The site on this DUF6165 family protein from Alphaproteobacteria poses a problem of mixed chemistry. Its helices present aliphatic and aromatic side chains among glutamates, lysines and arginines, so a binder has to cover a greasy surface while accommodating charges of both signs.

The target sequence is: MRLKIDVSPGEVIDKLVILSIKAAHIDAADKLAHVRREMAALEEVVGPVVRGHDALPPLIAELREINQALWDIEDALRVHEGKADFGPDFVARARLVYQTNDRRAAVKAKINDLLGSDIAEQKAYSV

The starting design, a 73-residue minibinder, is: GKTREELRAVARALLAILREREEEATDETERERIRKIRERGAAAIEKAMEEGEETLAKGIVELLRFLFDLFRR

Predicted structure:
Amino acid sequence: MRLKIDVSPGEVIDKLVILSIKAAHIDAADKLAHVRREMAALEEVVGPVVRGHDALPPLIAELREINQALWDIEDALRVHEGKADFGPDFVARARLVYQTNDRRAAVKAKINDLLGSDIAEQKAYSV
Amino acid sequence: GKTREELRAVARALLAILREREEEATDETERERIRKIRERGAAAIEKAMEEGEETLAKGIVELLRFLFDLFRR
Repeated sequence: MRLKIDVSPGEVIDKLVILSIKAAHIDAADKLAHVRREMAALEEVVGPVVRGHDALPPLIAELREINQALWDIEDALRVHEGKADFGPDFVARARLVYQTNDRRAAVKAKINDLLGSDIAEQKAYSV
Repeated sequence: GKTREELRAVARALLAILREREEEATDETERERIRKIRERGAAAIEKAMEEGEETLAKGIVELLRFLFDLFRR
């Protein structure tokens, strides 16, 4: 029995973007192959939708920049932790996490608005 | 003090992100895992407010580690 999961198109595309960033940081061949297999599965769903909507690639690019920023903020916070430096700079960088996440949520909402239920409806029919 | 209140505000905002990810989770096992971390984190933050800024900052680091694990999934 296969589980059916309803997801928003913004969530699916966000996952694909996150996997692409993750793949750029993986050295181990077996872990990279796993990530690429998961990406291929999501691309099979996302690819036709992107080809049908010219406004989507700029939103995907913005989402990638935001997710890359979150990745970089984590690296900076790990430096603060390593120095036990929890002063104003730590607080400001920790604030960037939720400020940047708000930007991520806004872009996901724009993607959802653009696509309505296209990806969710496609997924339901494909199952 | 002022720094402690700023750290508490950060902690509460990070806990709100965990609730967002809990609501977005499509798998019930993952949703329950996030919920338990969020609830435990909220309790730890309230306790850390009594203990001081360093304990609170360490609690925030714990929340951040989990959040970044979620962001990178």

The binder meets the target mainly through its first and third helices. Each variant is made from the baseline, the best design so far, and its mutations are kept only if it scores higher. All structures and binding effects here are computed estimates, which only experiment could confirm.

## Variant 1: positions 7 and 71

Leu7 to Lys with Phe71 to Leu scores level with the baseline. In helix 1, Lys7 keeps leucine's contact with target Val91 and trades Phe90 for Phe86, hydrogen bonding to its backbone. In helix 3, Leu71 gives up packing on target Leu70, Val97 and Asn101 but gains a backbone hydrogen bond to Arg104. Gains and losses may cancel.

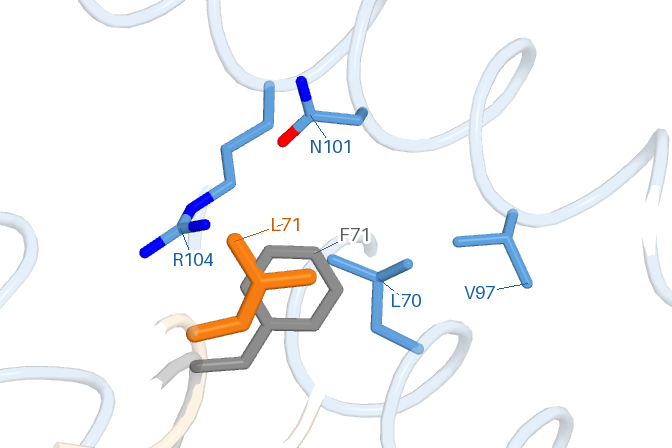
Phe71 to Leu, with the old side chain gray, the new one orange, and target Leu70, Val97, Asn101 and Arg104 blue. Each close-up shows one of several predicted models, with close polar atoms joined by dashes; a bond that most other predictions lack is treated as absent in the text.

## Variant 2: positions 68 and 73

Phe68 to His with Arg73 to Lys is strongly disfavored by the calculation. In the baseline, Phe68 lies against target Ile73, Glu74, Leu77 and Val97, and the terminal Arg73 makes a backbone hydrogen bond to target Lys15. The variant cannot be placed reliably; a smaller, polar ring may suit that largely nonpolar patch poorly.

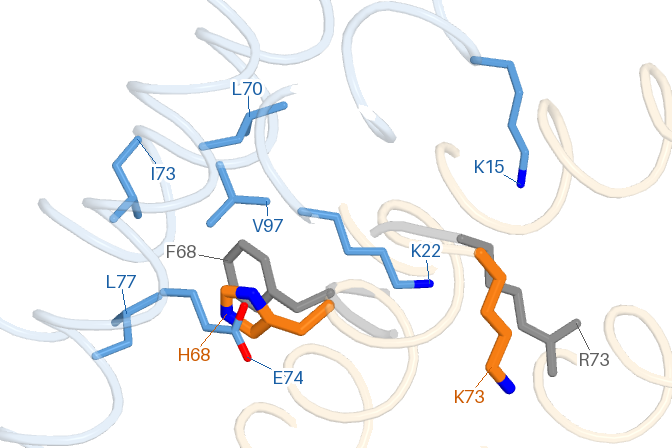
Phe68 to His and Arg73 to Lys, overlaid on the baseline pose near target Lys15, Ile73, Leu77 and Val97.

## Variant 3: position 14

Leu14 to Val scores below the baseline. Leucine reaches from helix 1 to target Val97, whereas the shorter valine finds no consistent partner. Binder Leu64 and Phe68 also lose target Leu77 and Ile73, respectively, suggesting that length here supports the neighboring helix's packing.

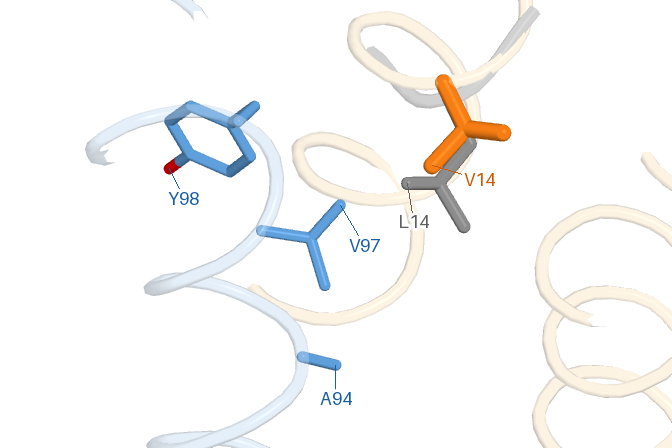
Leu14 to Val beside target Ala94, Val97 and Tyr98.

## Variant 4: positions 20 and 68

Glu20 to Asp with Phe68 to Tyr is computed to be very unfavorable, and no dependable pose emerges. Shortening Glu20 could break its hydrogen bond to target Asn101, while tyrosine brings a hydroxyl to a nonpolar contact. Either could be responsible.

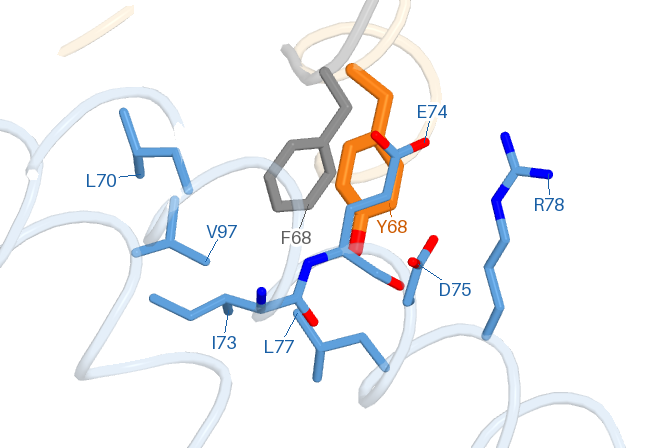
Phe68 to Tyr, overlaid on the baseline pose near target Ile73, Glu74, Leu77 and Val97.

## Variant 5: positions 7 and 64

Leu7 to Phe with Leu64 to Phe scores far below the baseline. Phe7 retains target Phe90 and Val91, and Phe64 adds target Ala94 to Leu77 and Val97. However, binder Phe68 loses target Ile73, and binder Phe71 loses target Val97, so the added bulk may displace helix 3.

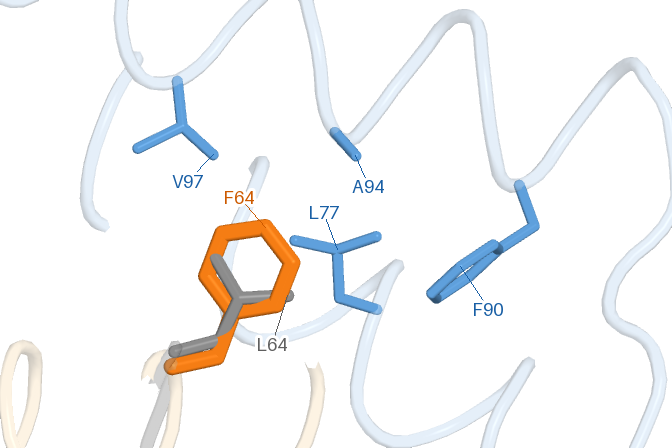
Leu64 to Phe among target Leu77, Phe90, Ala94 and Val97.

## Variant 6: positions 24 and 68

Glu24 to Phe with Phe68 to Tyr is expected to hurt badly, and the binder's placement becomes uncertain. Replacing Glu24 removes a possible repulsion from target Glu11, but also a salt bridge to Lys108. Tyr68 is a recurring suspect, though not yet isolated.

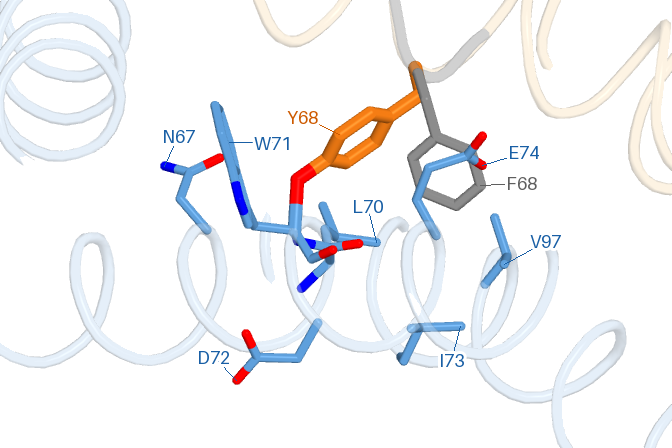
Phe68 to Tyr near target Leu70, Ile73, Glu74 and Val97.

## Variant 7: positions 71 and 73

The calculation disfavors Phe71 to Tyr with Arg73 to Asp. The ring leaves target Leu70, Val97 and Asn101 for Ile18 and Arg104, and Asp73 only grazes target Lys15, without the backbone hydrogen bond. Binder Phe68 also loses target Ile73, so the binder's C-terminal end seems less well seated.

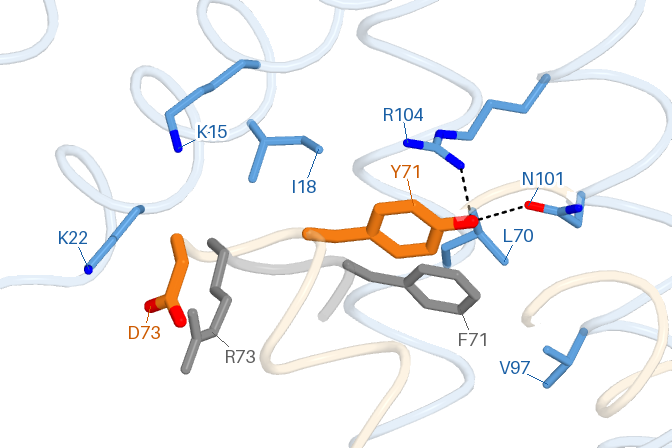
Phe71 to Tyr and Arg73 to Asp, with target Lys15, Ile18, Leu70 and Arg104.

## Variant 8: positions 7 and 65

Leu7 to Val with Arg65 to Tyr scores far below the baseline and yields no trustworthy complex. Tyrosine cannot reproduce Arg65's salt bridge to target Glu81, and valine may fall short of target Phe90 and Val91. The two costs cannot be separated.

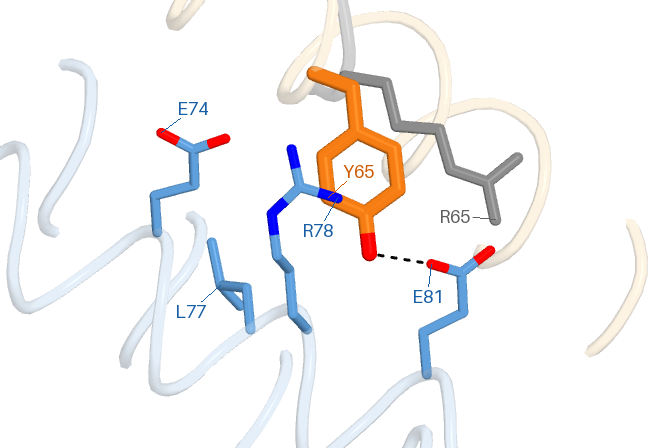
Arg65 to Tyr near target Glu74, Leu77, Arg78 and Glu81.

## Variant 9: position 14

Leu14 to Tyr is computed to be neutral, so leucine stays. Tyrosine keeps target Val97, adds packing against Ala94 and Tyr98, and hydrogen bonds to the Ala94 backbone. Taken with the valine result, this suggests that reaching Val97 matters more than collecting further contacts.

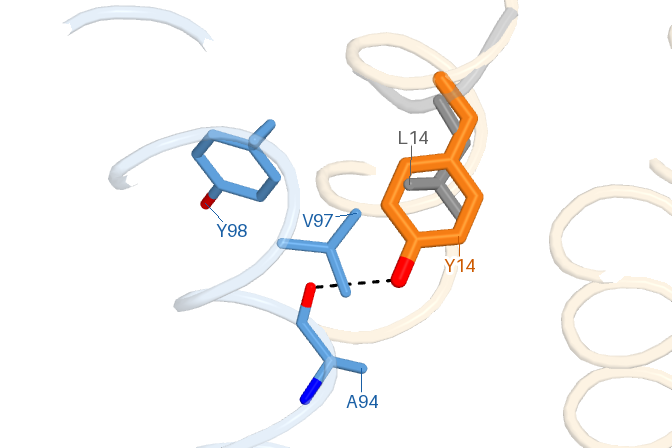
Leu14 to Tyr beside target Ala94, Val97 and Tyr98.

## Variant 10: positions 68 and 71

Phe68 to Tyr with Phe71 to Glu is strongly disfavored. Both phenylalanines touch target Val97 in the baseline, and both replacements are more polar. Burying them could be costly, although there is no reliable pose to check this against.

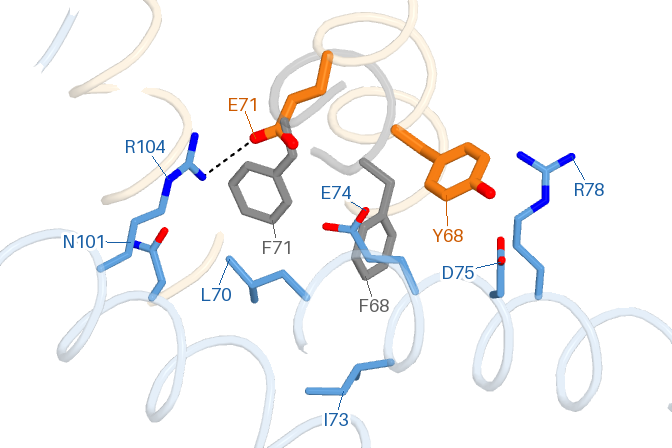
Phe68 to Tyr and Phe71 to Glu, with target Leu70, Glu74, Asn101 and Arg104.

## Variant 11: positions 10 and 64

Val10 to Ile with Leu64 to Ala is computed to be favorable and becomes the baseline. Ile10 keeps target Ala94 and Tyr98 and adds Arg95, which now forms a salt bridge with binder Glu6. Ala64 loses target Val97 and only brushes Leu77. Binder Phe68 gains target Leu70, though binder Phe71 loses Val97. Growing one helix's side chain while trimming the other's may improve the overall fit, but neither mutation can be credited alone.

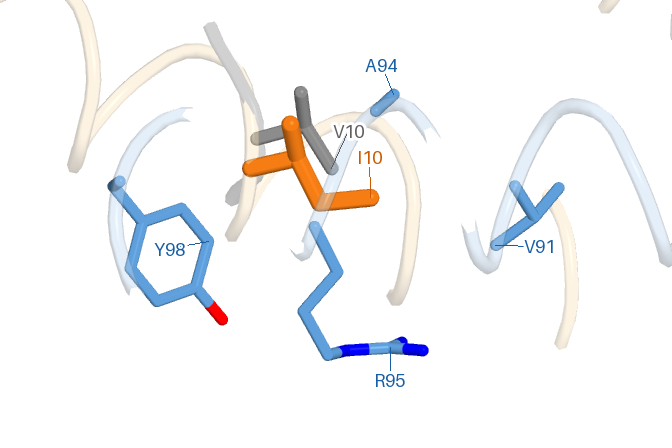
Val10 to Ile among target Val91, Ala94, Arg95 and Tyr98.

## Variant 12: position 68

Phe68 to Tyr, on its own, scores far below the new baseline. The ring keeps target Leu70 and Glu74 but loses Ile73, Leu77 and Val97, and binder Arg72 loses its salt bridge to Glu74. This patch apparently cannot accommodate the hydroxyl, which could also account for the earlier Tyr68 results.

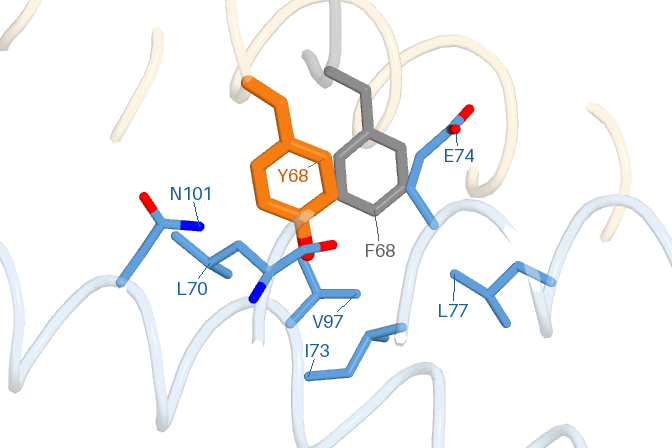
Phe68 to Tyr with target Leu70, Ile73, Glu74, Leu77 and Val97.

## Variant 13: positions 57 and 71

Ala57 to Val with Phe71 to Tyr is expected to hurt greatly. In the baseline, Ala57 in helix 3 sits against target Phe86 and Phe90, and Phe71 against target Leu70, Asn101 and Arg104. Branching at 57 might crowd the target's rings, but with paired mutations and an unsettled pose, that is conjecture.

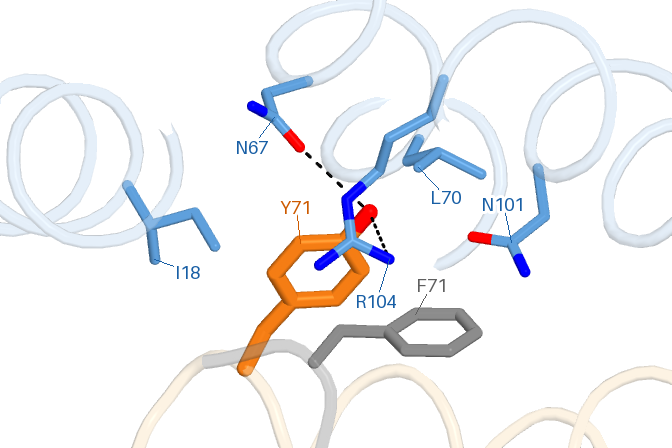
Phe71 to Tyr near target Ile18, Asn67, Leu70, Asn101 and Arg104.

## Variant 14: positions 64 and 73

The calculation strongly disfavors Ala64 to Phe with Arg73 to Glu, finding no convincing arrangement. A large ring replaces a methyl beside target Leu77, and the charge reverses near target Lys15. Crowding at 64 would agree with variant 5, though an acidic residue at 73 also accompanies the decline in variant 7.

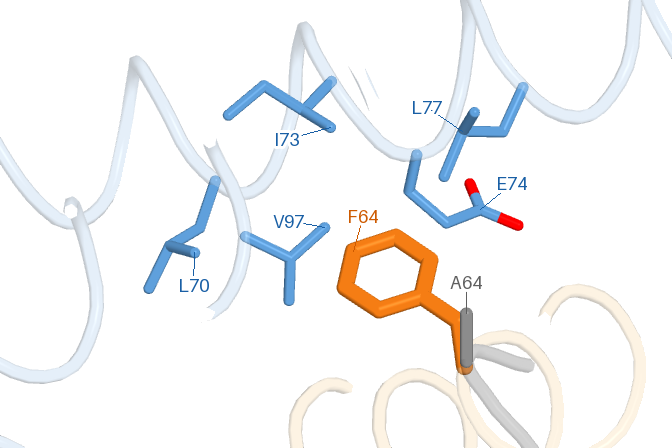
Ala64 to Phe near target Leu70, Ile73, Leu77 and Val97.

## Variant 15: position 57

Ala57 to Leu is computed to be very unfavorable. Leucine still touches target Phe86 and Phe90, but binder Glu54 and Lys58 both lose Phe86, and binder Phe68 loses target Ile73. The larger side chain probably props apart surfaces that alanine lets close.

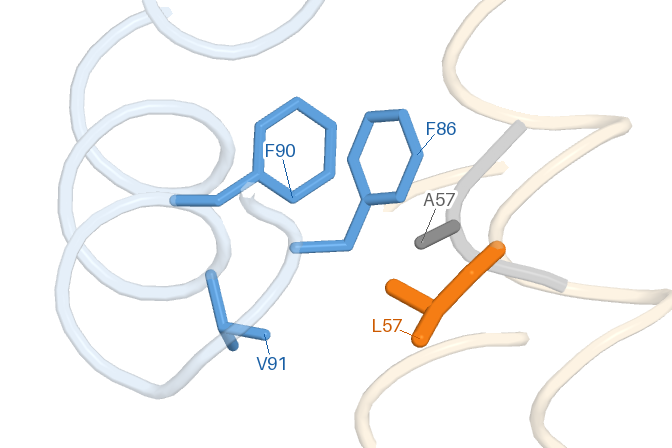
Ala57 to Leu beside target Phe86, Phe90 and Val91.

## Variant 16: position 7

Leu7 to Pro scores far below the baseline, with no well-defined docking. Leucine contacts target Phe90, but the likelier problem is the backbone: proline lacks an amide hydrogen and may distort helix 1.

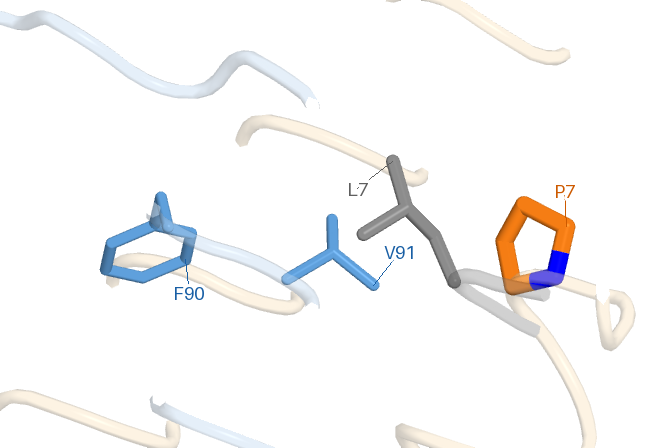
Leu7 to Pro beside target Phe90 and Val91.

## Variant 17: position 72

Arg72 to Asn is expected to hurt. The backbone hydrogen bond to target Lys22 survives, but packing on target Ile18 and Trp71 and the salt bridge to Glu74 disappear. Binder Phe68 also loses target Ile73 and Leu77. Arginine's length and charge both seem useful here.

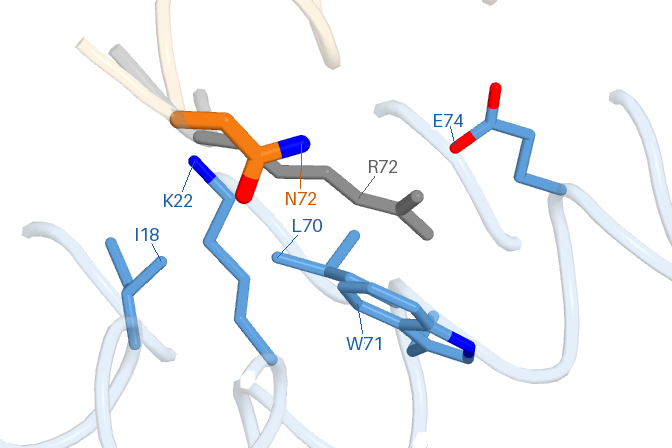
Arg72 to Asn with target Ile18, Lys22, Trp71 and Glu74.

## Variant 18: positions 71 and 73

Phe71 to Trp with Arg73 to Gln is favored by the calculation, and both are kept. Binder Trp71 retains target Leu70, Asn101 and Arg104 and regains Val97, while Gln73 preserves the backbone hydrogen bond to target Lys15. The broader ring is a plausible source of the gain, though it is not tested alone.

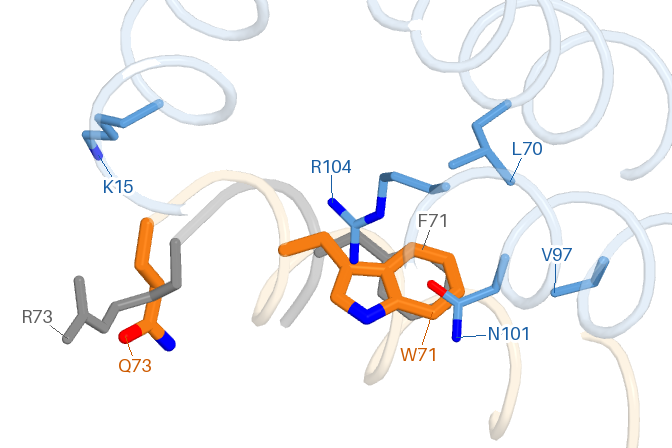
Phe71 to Trp and Arg73 to Gln, with target Lys15, Leu70, Val97, Asn101 and Arg104.

## Variant 19: position 21

Arg21 to Trp scores above the baseline and is carried forward. Arginine in helix 1 holds a positive charge near target Arg104, whereas tryptophan only skims Arg104 and Asn101, so relief of repulsion may matter more than new packing. Binder Trp71 also shifts, exchanging target Val97 and Asn101 for Ile18 and a hydrogen bond to Asn67.

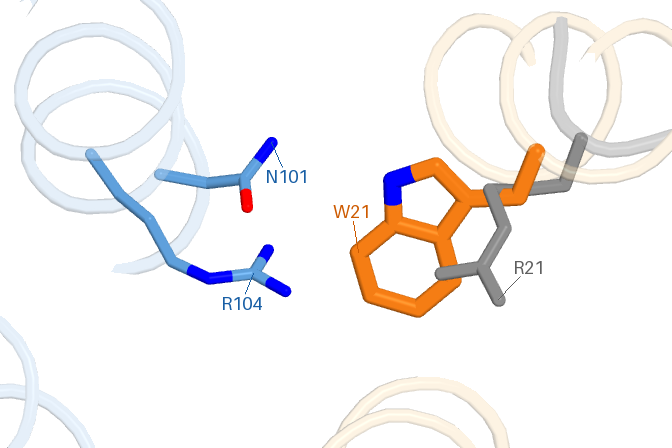
Arg21 to Trp beside target Asn101 and Arg104.

## The resulting design

Variant 19 is the best overall and scores far above the start. It carries Val10 to Ile, Arg21 to Trp, Leu64 to Ala, Phe71 to Trp and Arg73 to Gln, and its interface is predicted with confidence.

Its sequence is: GKTREELRAIARALLAILREWEEEATDETERERIRKIRERGAAAIEKAMEEGEETLAKGIVELARFLFDLWRQ

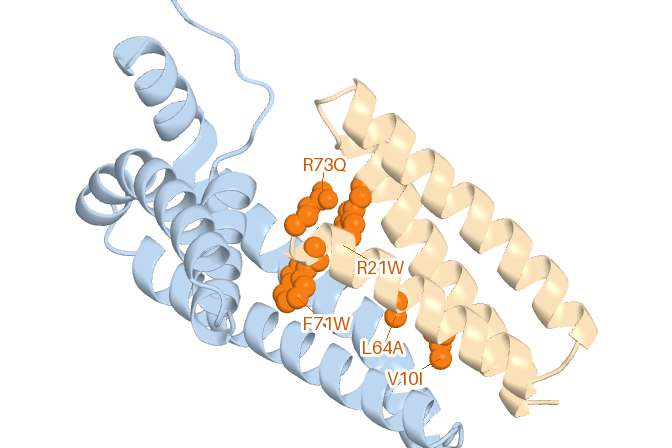
The whole complex, with the target pale blue, the binder pale orange, and side chains that differ from the start as orange spheres.

The predictions favor a close-fitting nonpolar face across two helices. On helix 3, they favor phenylalanine at 68 against target Leu70, Ile73 and Val97, alanine at 57 against target Phe86 and Phe90, and arginine at 72 reaching target Trp71 and Glu74. On helix 1, position 14 needs enough length to reach target Val97, while Ile10, Ala13 and Ile17 cover target Tyr98. Support for binder Ile10 with Ala64, and Trp71 with Gln73, comes only in pairs.

Around this face, the modelled interface pairs binder Glu6 with target Arg95 and binder Arg65 with target Glu81, and neutral tryptophan is preferred to arginine at 21, near target Arg104. The predictions argue most clearly against a hydroxyl at binder position 68, bulk at 57, proline at 7 and shorter side chains at 14 or 72, and more tentatively against phenylalanine at 64 or an acidic residue at 73.